An exposed protein surface that mixes tryptophans with acidic side chains poses an awkward chemical problem. The broad indole rings offer nonpolar area to cover, but the carboxylates beside them are costly to strip of water. The YopX protein domain-containing protein from Paenibacillus presented such a site, spread over several strands and their adjoining loops.

The target sequence was: MRKFRGKAIDHGKHHGKMVYGHLSEWESGSWIDCGTEQESEWVPVDPETVGQFIGIKDGTTDEEWCEDDILTPNPHAKNQELQVICYDIHQGRYKGVPLSAYELNAGNGGWTGFDIKSWQKRIGNVHENPELLAPKEGAEQHETD

The starting design, a 63-residue minibinder, was: SNYKYYYDVEVKFKRGKMEFIVFATKKLTKPELYKSVKGILEKNLTPKQLKQITLITIERNKI

The two are predicted to dock like this:
Amino acid sequence: MRKFRGKAIDHGKHHGKMVYGHLSEWESGSWIDCGTEQESEWVPVDPETVGQFIGIKDGTTDEEWCEDDILTPNPHAKNQELQVICYDIHQGRYKGVPLSAYELNAGNGGWTGFDIKSWQKRIGNVHENPELLAPKEGAEQHETD
Amino acid sequence: SNYKYYYDVEVKFKRGKMEFIVFATKKLTKPELYKSVKGILEKNLTPKQLKQITLITIERNKI
Repeated sequence: MRKFRGKAIDHGKHHGKMVYGHLSEWESGSWIDCGTEQESEWVPVDPETVGQFIGIKDGTTDEEWCEDDILTPNPHAKNQELQVICYDIHQGRYKGVPLSAYELNAGNGGWTGFDIKSWQKRIGNVHENPELLAPKEGAEQHETD
Repeated sequence: SNYKYYYDVEVKFKRGKMEFIVFATKKLTKPELYKSVKGILEKNLTPKQLKQITLITIERNKI
């Protein structure tokens, strides 16, 4: 069964926290069952924060990564931008999309990006860490000419 | 009986709650359980009431 996460919008113990489990889409909203097989717990979530786990585990922590997670790049690559895990509907696979490409977002479900590798480091996600998407003063990359 | 399991369903709203039981002849898969509980709620609640739900908890019990 496919696993999902979403930010809880309940009025109780989960409110504002990410919950993890099976997604159920209703006309009235999105729900994630974060309970066990014996004791289900269906929590309403913000549909804009819903993301699918992608089947790639962090090589260090063994935690599975999810759509919209933010990864560090290959430290030896030319492009040192952080990457967002996005699903490319045209190629049918998840990619690590550099922030410049993520922000451009052409809108057609296609993504310019890199293969995702388990040795990368997850440092957050776009829903809990929007500050990671903002450009930092004096940290902009410059072309070497 | 023909039933081997029952599911205690508690639905919490912003104010108040409701409870009901789903009987089953087998352990339901998560999709089967979701379809059953969702169907009951959609039949008995208005769209406004559905939006007031803050939590659904379900406990499986063996008969």

All structures and binding outcomes here were predictions, with no measured affinities to back them.

In the starting model, strand 3 of the binder ran alongside the target, making backbone hydrogen bonds to the target's Q38, S40 and W42. Helix 1 of the binder lay across the target's W26, D33 and W42. Each design was made from the current lead and compared with it, beginning with this one.

The first design carried R60I, in strand 3, and was predicted to bind worse than the start. The arginine had formed a salt bridge with target E37, rested against E37 and Q38, and shared a backbone hydrogen bond with Q38. With isoleucine, the model could not place the binder reliably. A branched, nonpolar side chain may have been a poor match for this polar loop, and R60 stayed.

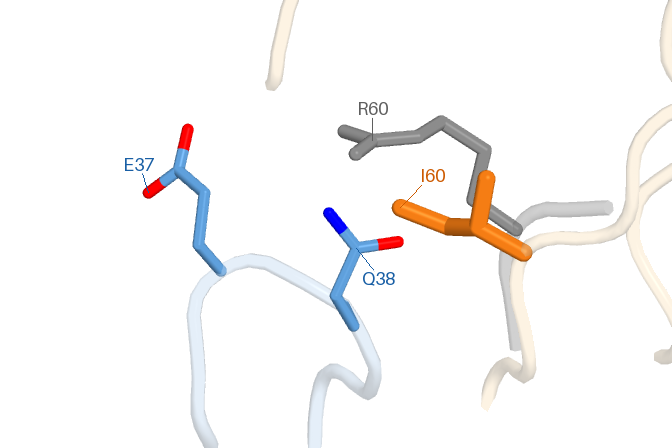
R60I is shown beside target E37 and Q38, with the old side chain gray, the new one orange and target residues blue. The close-ups each come from a single predicted structure, whose polar contacts are dashed; the description keeps to bonds found in a majority of the models.

K38F, in helix 1, outperformed the start in silico by a wide margin. The lysine had touched only target W26, whereas the phenylalanine lay against W26, W31 and W42. An aromatic ring probably covered these indoles better than a flexible, charged chain could. Nearby, binder L33 reached target W42, binder Y34 traded target D33 for S24 and W26, and binder L41 left target W26. This design became the current lead.

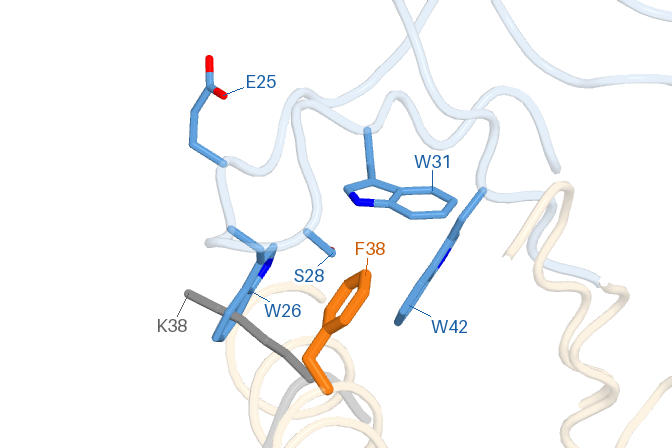
K38F is shown with target E25, W26, S28, W31 and W42.

With L55R, in strand 3, the design was far less likely to bind, by the model. In the current lead, the leucine sat against target E41 and V43. An arginine might have been expected to pair with that glutamate, but no dependable complex emerged. The nonpolar contact apparently mattered more than the chance of a salt bridge.

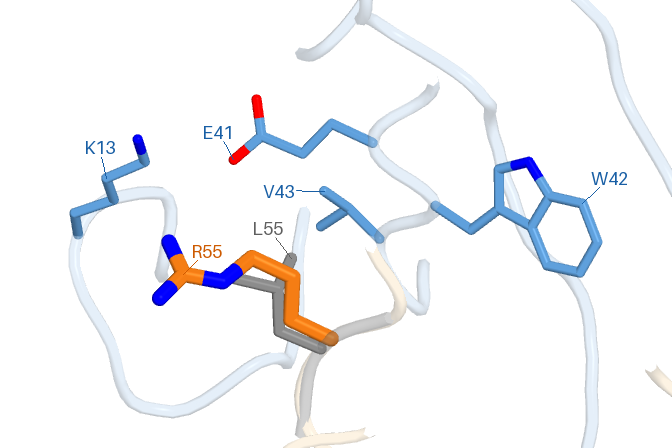
L55R appears among target K13, E41, W42 and V43.

The replacement Q49K, in helix 2, was inferior by the score. Neither the glutamine nor the lysine kept up any contact with the target, so the contacts did not explain the loss. Q49 was retained.

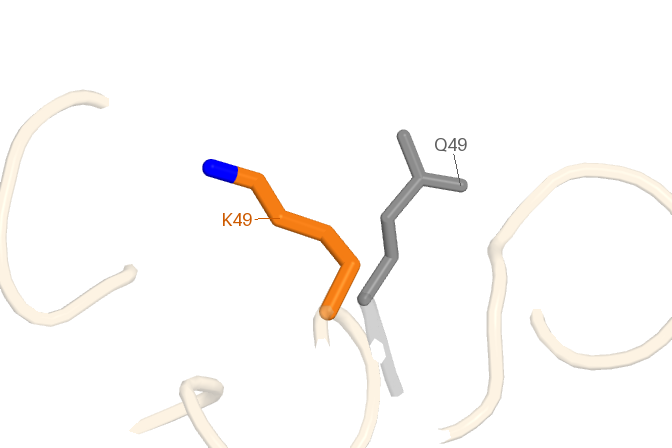
Q49K is shown with no target residue near enough to draw.

F38D, in helix 1, was predicted to bind far more weakly than the current lead. It removed the ring that had nestled among target W26, W31 and W42, and the binder no longer had a well-defined position. Aspartate offers little nonpolar surface and is expensive to desolvate. Both charged residues tried here fell well behind phenylalanine, suggesting a need for hydrophobic bulk.

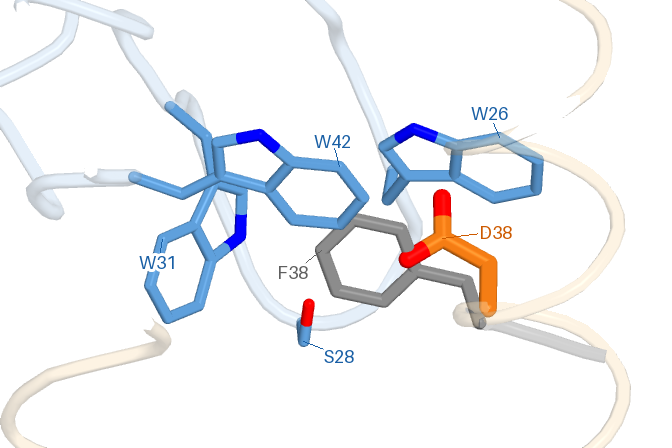
F38D is overlaid on the earlier design's pose, with target W26, S28, W31 and W42.

The design with I56Q, in strand 3, underperformed badly in silico. The isoleucine had done double duty, its side chain meeting target W31 and W42 while its backbone hydrogen-bonded to W42. Glutamine could in principle keep the backbone bond, yet the model found no convincing arrangement. A polar amide was probably a poor partner for the indoles.

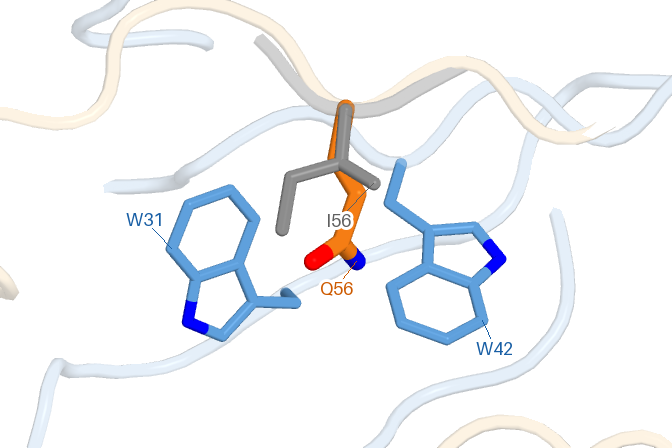
I56Q is overlaid on the earlier design's pose, beside target W31 and W42.

At the same position, I56E was far inferior to the current lead by the score. Again the complex was too uncertain to read. Besides giving up isoleucine's fit against target W31 and W42, glutamate would have brought negative charge to an already acidic surface.

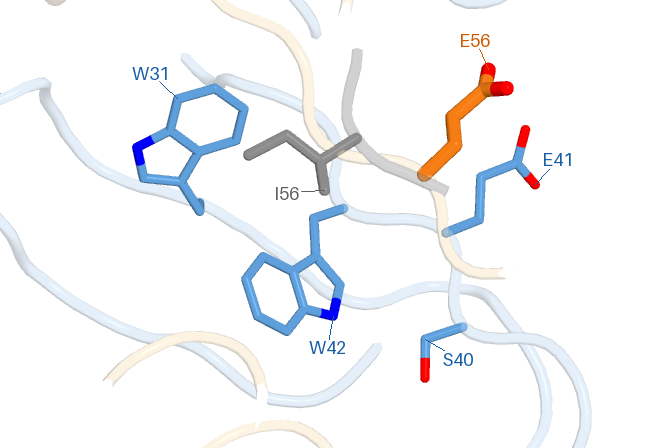
I56E is overlaid on the earlier design's pose, with target W31, S40, E41 and W42.

L33E, in helix 1, made binding much less likely, by the model. The leucine had leaned on target W42 since the arrival of binder F38, and the glutamate version could not be positioned with confidence. A plausible reading was that a carboxylate could neither supply that nonpolar contact nor stay well hydrated beside the ring.

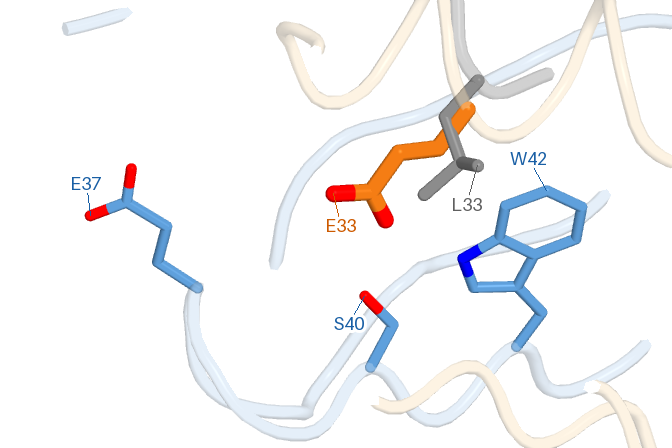
L33E is overlaid on the earlier design's pose, near target E37, S40 and W42.

The replacement I56L was predicted to bind far worse than the current lead. Leucine has the same atoms as isoleucine but branches one carbon farther from the backbone, and even this change left no trustworthy complex. Hydrophobicity alone therefore seemed insufficient against target W31 and W42. Glutamine, glutamate and leucine all lack isoleucine's beta branch, which may have provided both the fit and a preference for strand geometry. The current lead still carried only K38F.

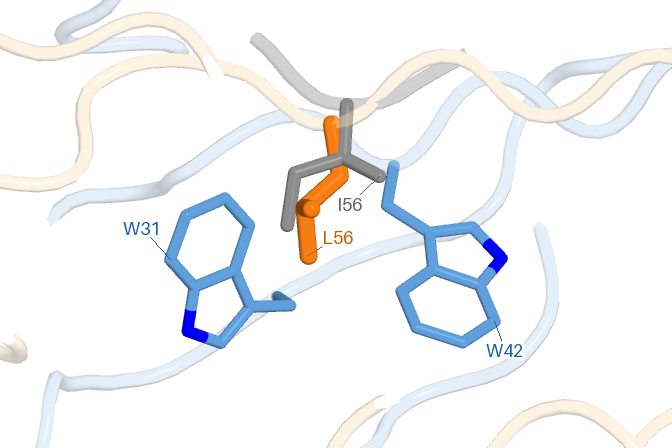
I56L is shown next to target W31 and W42.

With Y34A, in helix 1, the design was predicted to bind more tightly. The tyrosine had hydrogen-bonded to target H22 and touched H22, S24, W26 and W42, while alanine kept only the contacts with W26 and W42. Fewer contacts need not mean a poorer interface: a methyl group may have let the helix settle more comfortably over the tryptophans. K38F/Y34A became the current lead.

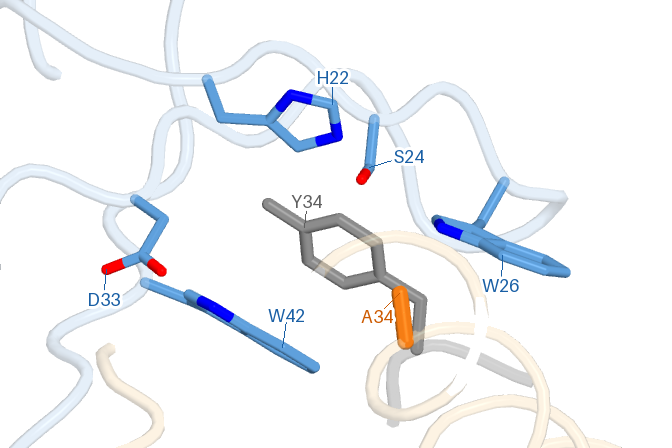
Y34A appears with target H22, S24, W26, D33 and W42.

K14I, in a binder loop, performed about the same as the current lead in silico. Lysine and isoleucine both rested on target H11, so this contact appeared not to depend on the charge. The replacement was not carried forward.

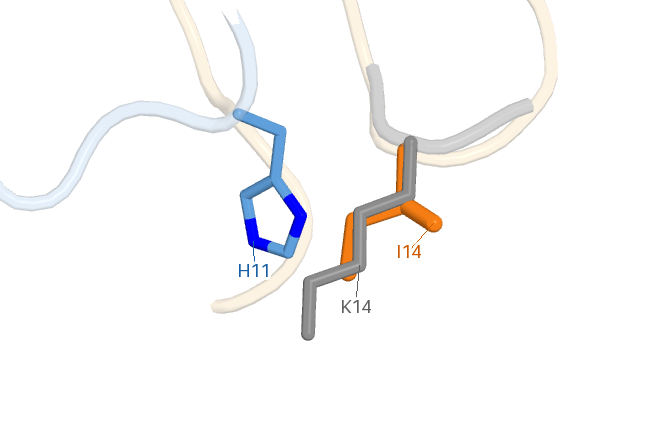
K14I is shown beside target H11.

I58Y, in strand 3, was greatly inferior by the score. The isoleucine had lain against target S40 and W42 and made a backbone hydrogen bond with S40. With tyrosine, the model settled on no clear binding mode. The large phenol may not have fitted where the strands paired, so an aromatic ring was evidently no general answer to a nearby tryptophan.

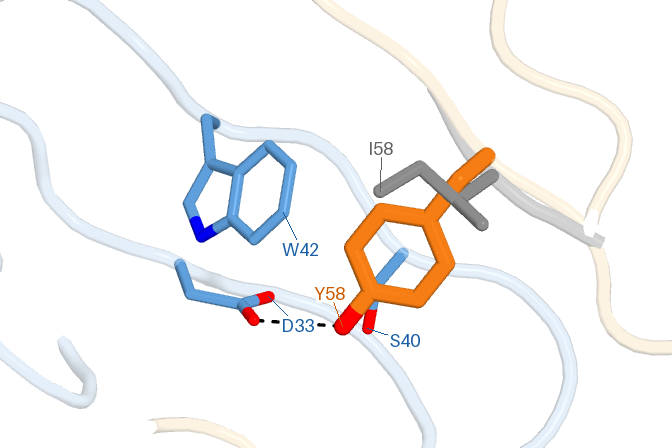
I58Y is shown with target D33, S40 and W42.

The charge reversal R60E left the design about as likely to bind, by the model. The arginine's salt bridge to target E37 and its side-chain contacts with Q38 disappeared, leaving a backbone hydrogen bond to Q38. Binder L55 and I58 also lost touch with target V43 and W42, respectively. In apparent compensation, binder K27 formed a salt bridge with target E37, and binder K30 hydrogen-bonded to the target backbone at T36 and E37. Taken with R60I, this suggested that a long polar side chain mattered more here than a positive charge. The current lead kept R60.

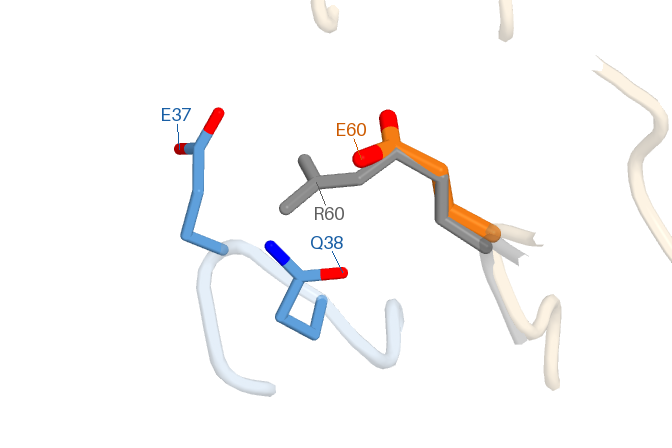
R60E appears alongside target E37 and Q38.

E42T, in helix 1, was predicted to bind more weakly. Although it sat near the like charge of target E27, the glutamate had touched that residue and hydrogen-bonded to its backbone. Threonine made no lasting contact, probably for lack of reach, and binder L50 came away from target S28.

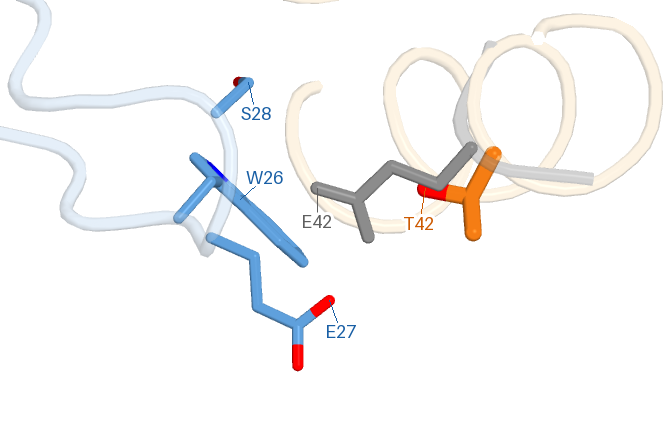
E42T is shown with target W26, E27 and S28.

The design with E42I underperformed the current lead in silico. Isoleucine found a contact with target W26, but its side chain could not hydrogen-bond to the backbone of target E27. Both replacements implied that glutamate's polar link to this loop was worth more than the nearby repulsion cost, and E42 stayed.

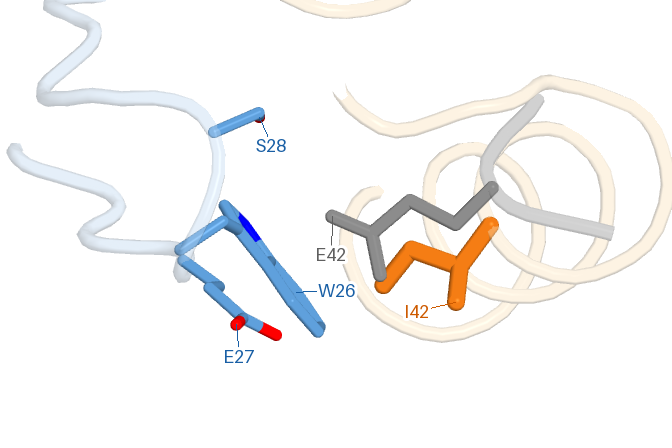
E42I is shown with target W26, E27 and S28.

A34K, in helix 1, was predicted to bind much worse. The lysine hydrogen-bonded to target S24 and touched S24 and W42, but gave up alanine's contact with W26. Elsewhere, binder L50 lost target S28 and binder I58 no longer pressed against target S40. Since alanine had also surpassed tyrosine, the likeliest inference was that larger side chains here disturbed the seating of the helix, even when they added a hydrogen bond.

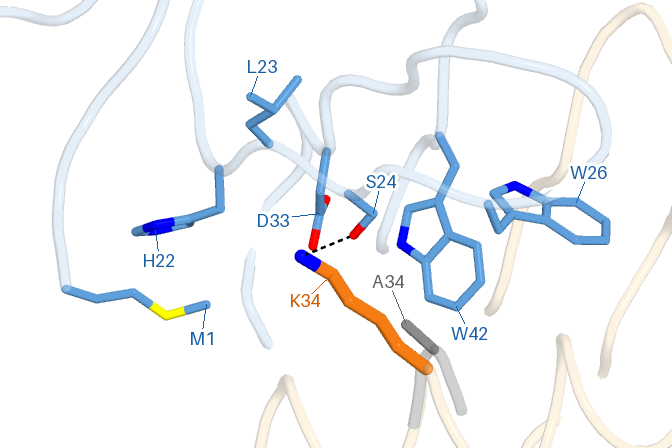
A34K appears among target M1, H22, L23, S24, W26, D33 and W42.

The replacement E59L, in strand 3, was superior by the score. The glutamate had sat close to target E39, whereas leucine only grazed target Q38 and E39. Relief of charge repulsion was thus a more plausible cause than new packing. Binder E42 also gained hydrogen bonds to target S28, and binder K30 shifted from target H22 to E37, although the side chains of binder I56 and I58 drew away from target W42. K38F/Y34A/E59L became the current lead.

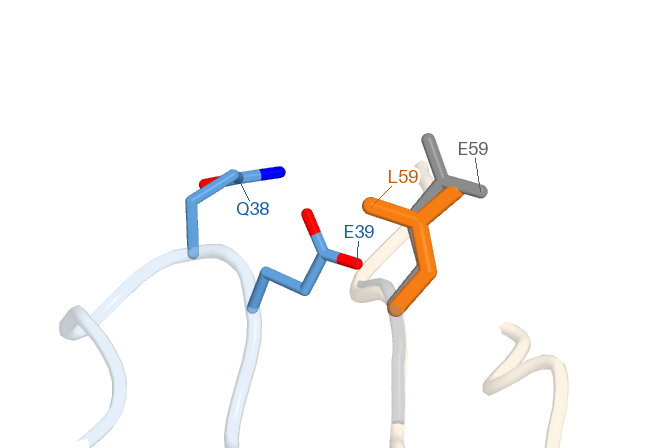
E59L is shown next to target Q38 and E39.

With K30N, in helix 1, the design was less likely to bind, by the model. The lysine had formed a salt bridge with target D33 and lain along target E37, and the shorter, neutral asparagine held on to neither. Binder R60 also lost its salt bridge to target E37, while the side chain of binder I58 moved from target S40 to W42. Length and positive charge probably both suited this acidic patch, and K30 was kept.

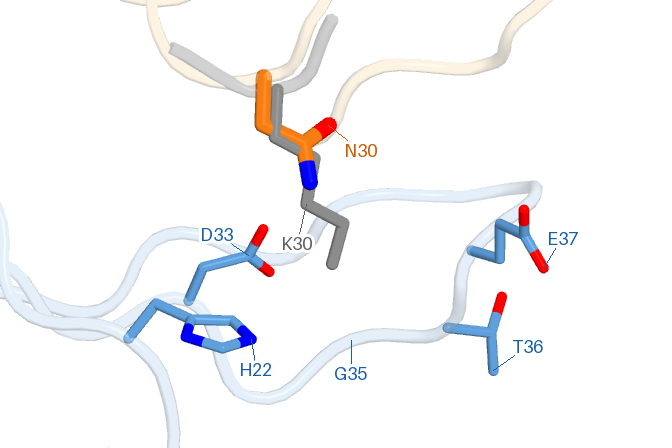
K30N is shown with target H22, D33, G35, T36 and E37.

The best design overall was K38F/Y34A/E59L, which was predicted to bind far better than the start and had a confidently modelled interface.

Its sequence was: SNYKYYYDVEVKFKRGKMEFIVFATKKLTKPELAKSVFGILEKNLTPKQLKQITLITILRNKI

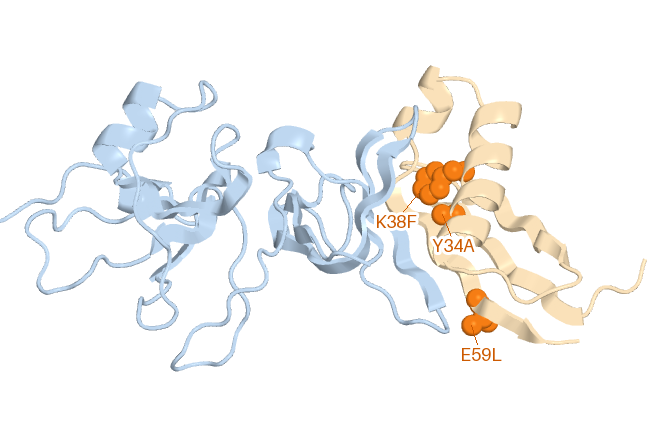
The whole final complex is shown with the target pale blue, the binder pale orange and the side chains that differ from the start as orange spheres.

For this target, the predictions favored a binder that covered the tryptophans with well-fitted nonpolar groups. On helix 1, that meant an aromatic ring at position 38 against target W26, W31 and W42, a small residue at 34, and leucine in preference to an acid at 33. On strand 3, it meant backbone pairing from binder positions 56, 58 and 60 to target W42, S40 and Q38, supported by leucine at 55 and isoleucine at 56 and 58.

Around that core, the predictions favored lysine at binder position 30 for target D33, glutamate at 42 for the target's E27 and S28, a long polar residue at 60, and an uncharged residue such as leucine at 59 beside target E39. They disfavored charged or polar groups against the tryptophans, extra bulk at binder positions 34 and 58, shorter side chains at 30 and 42, and even a change of branching at 56.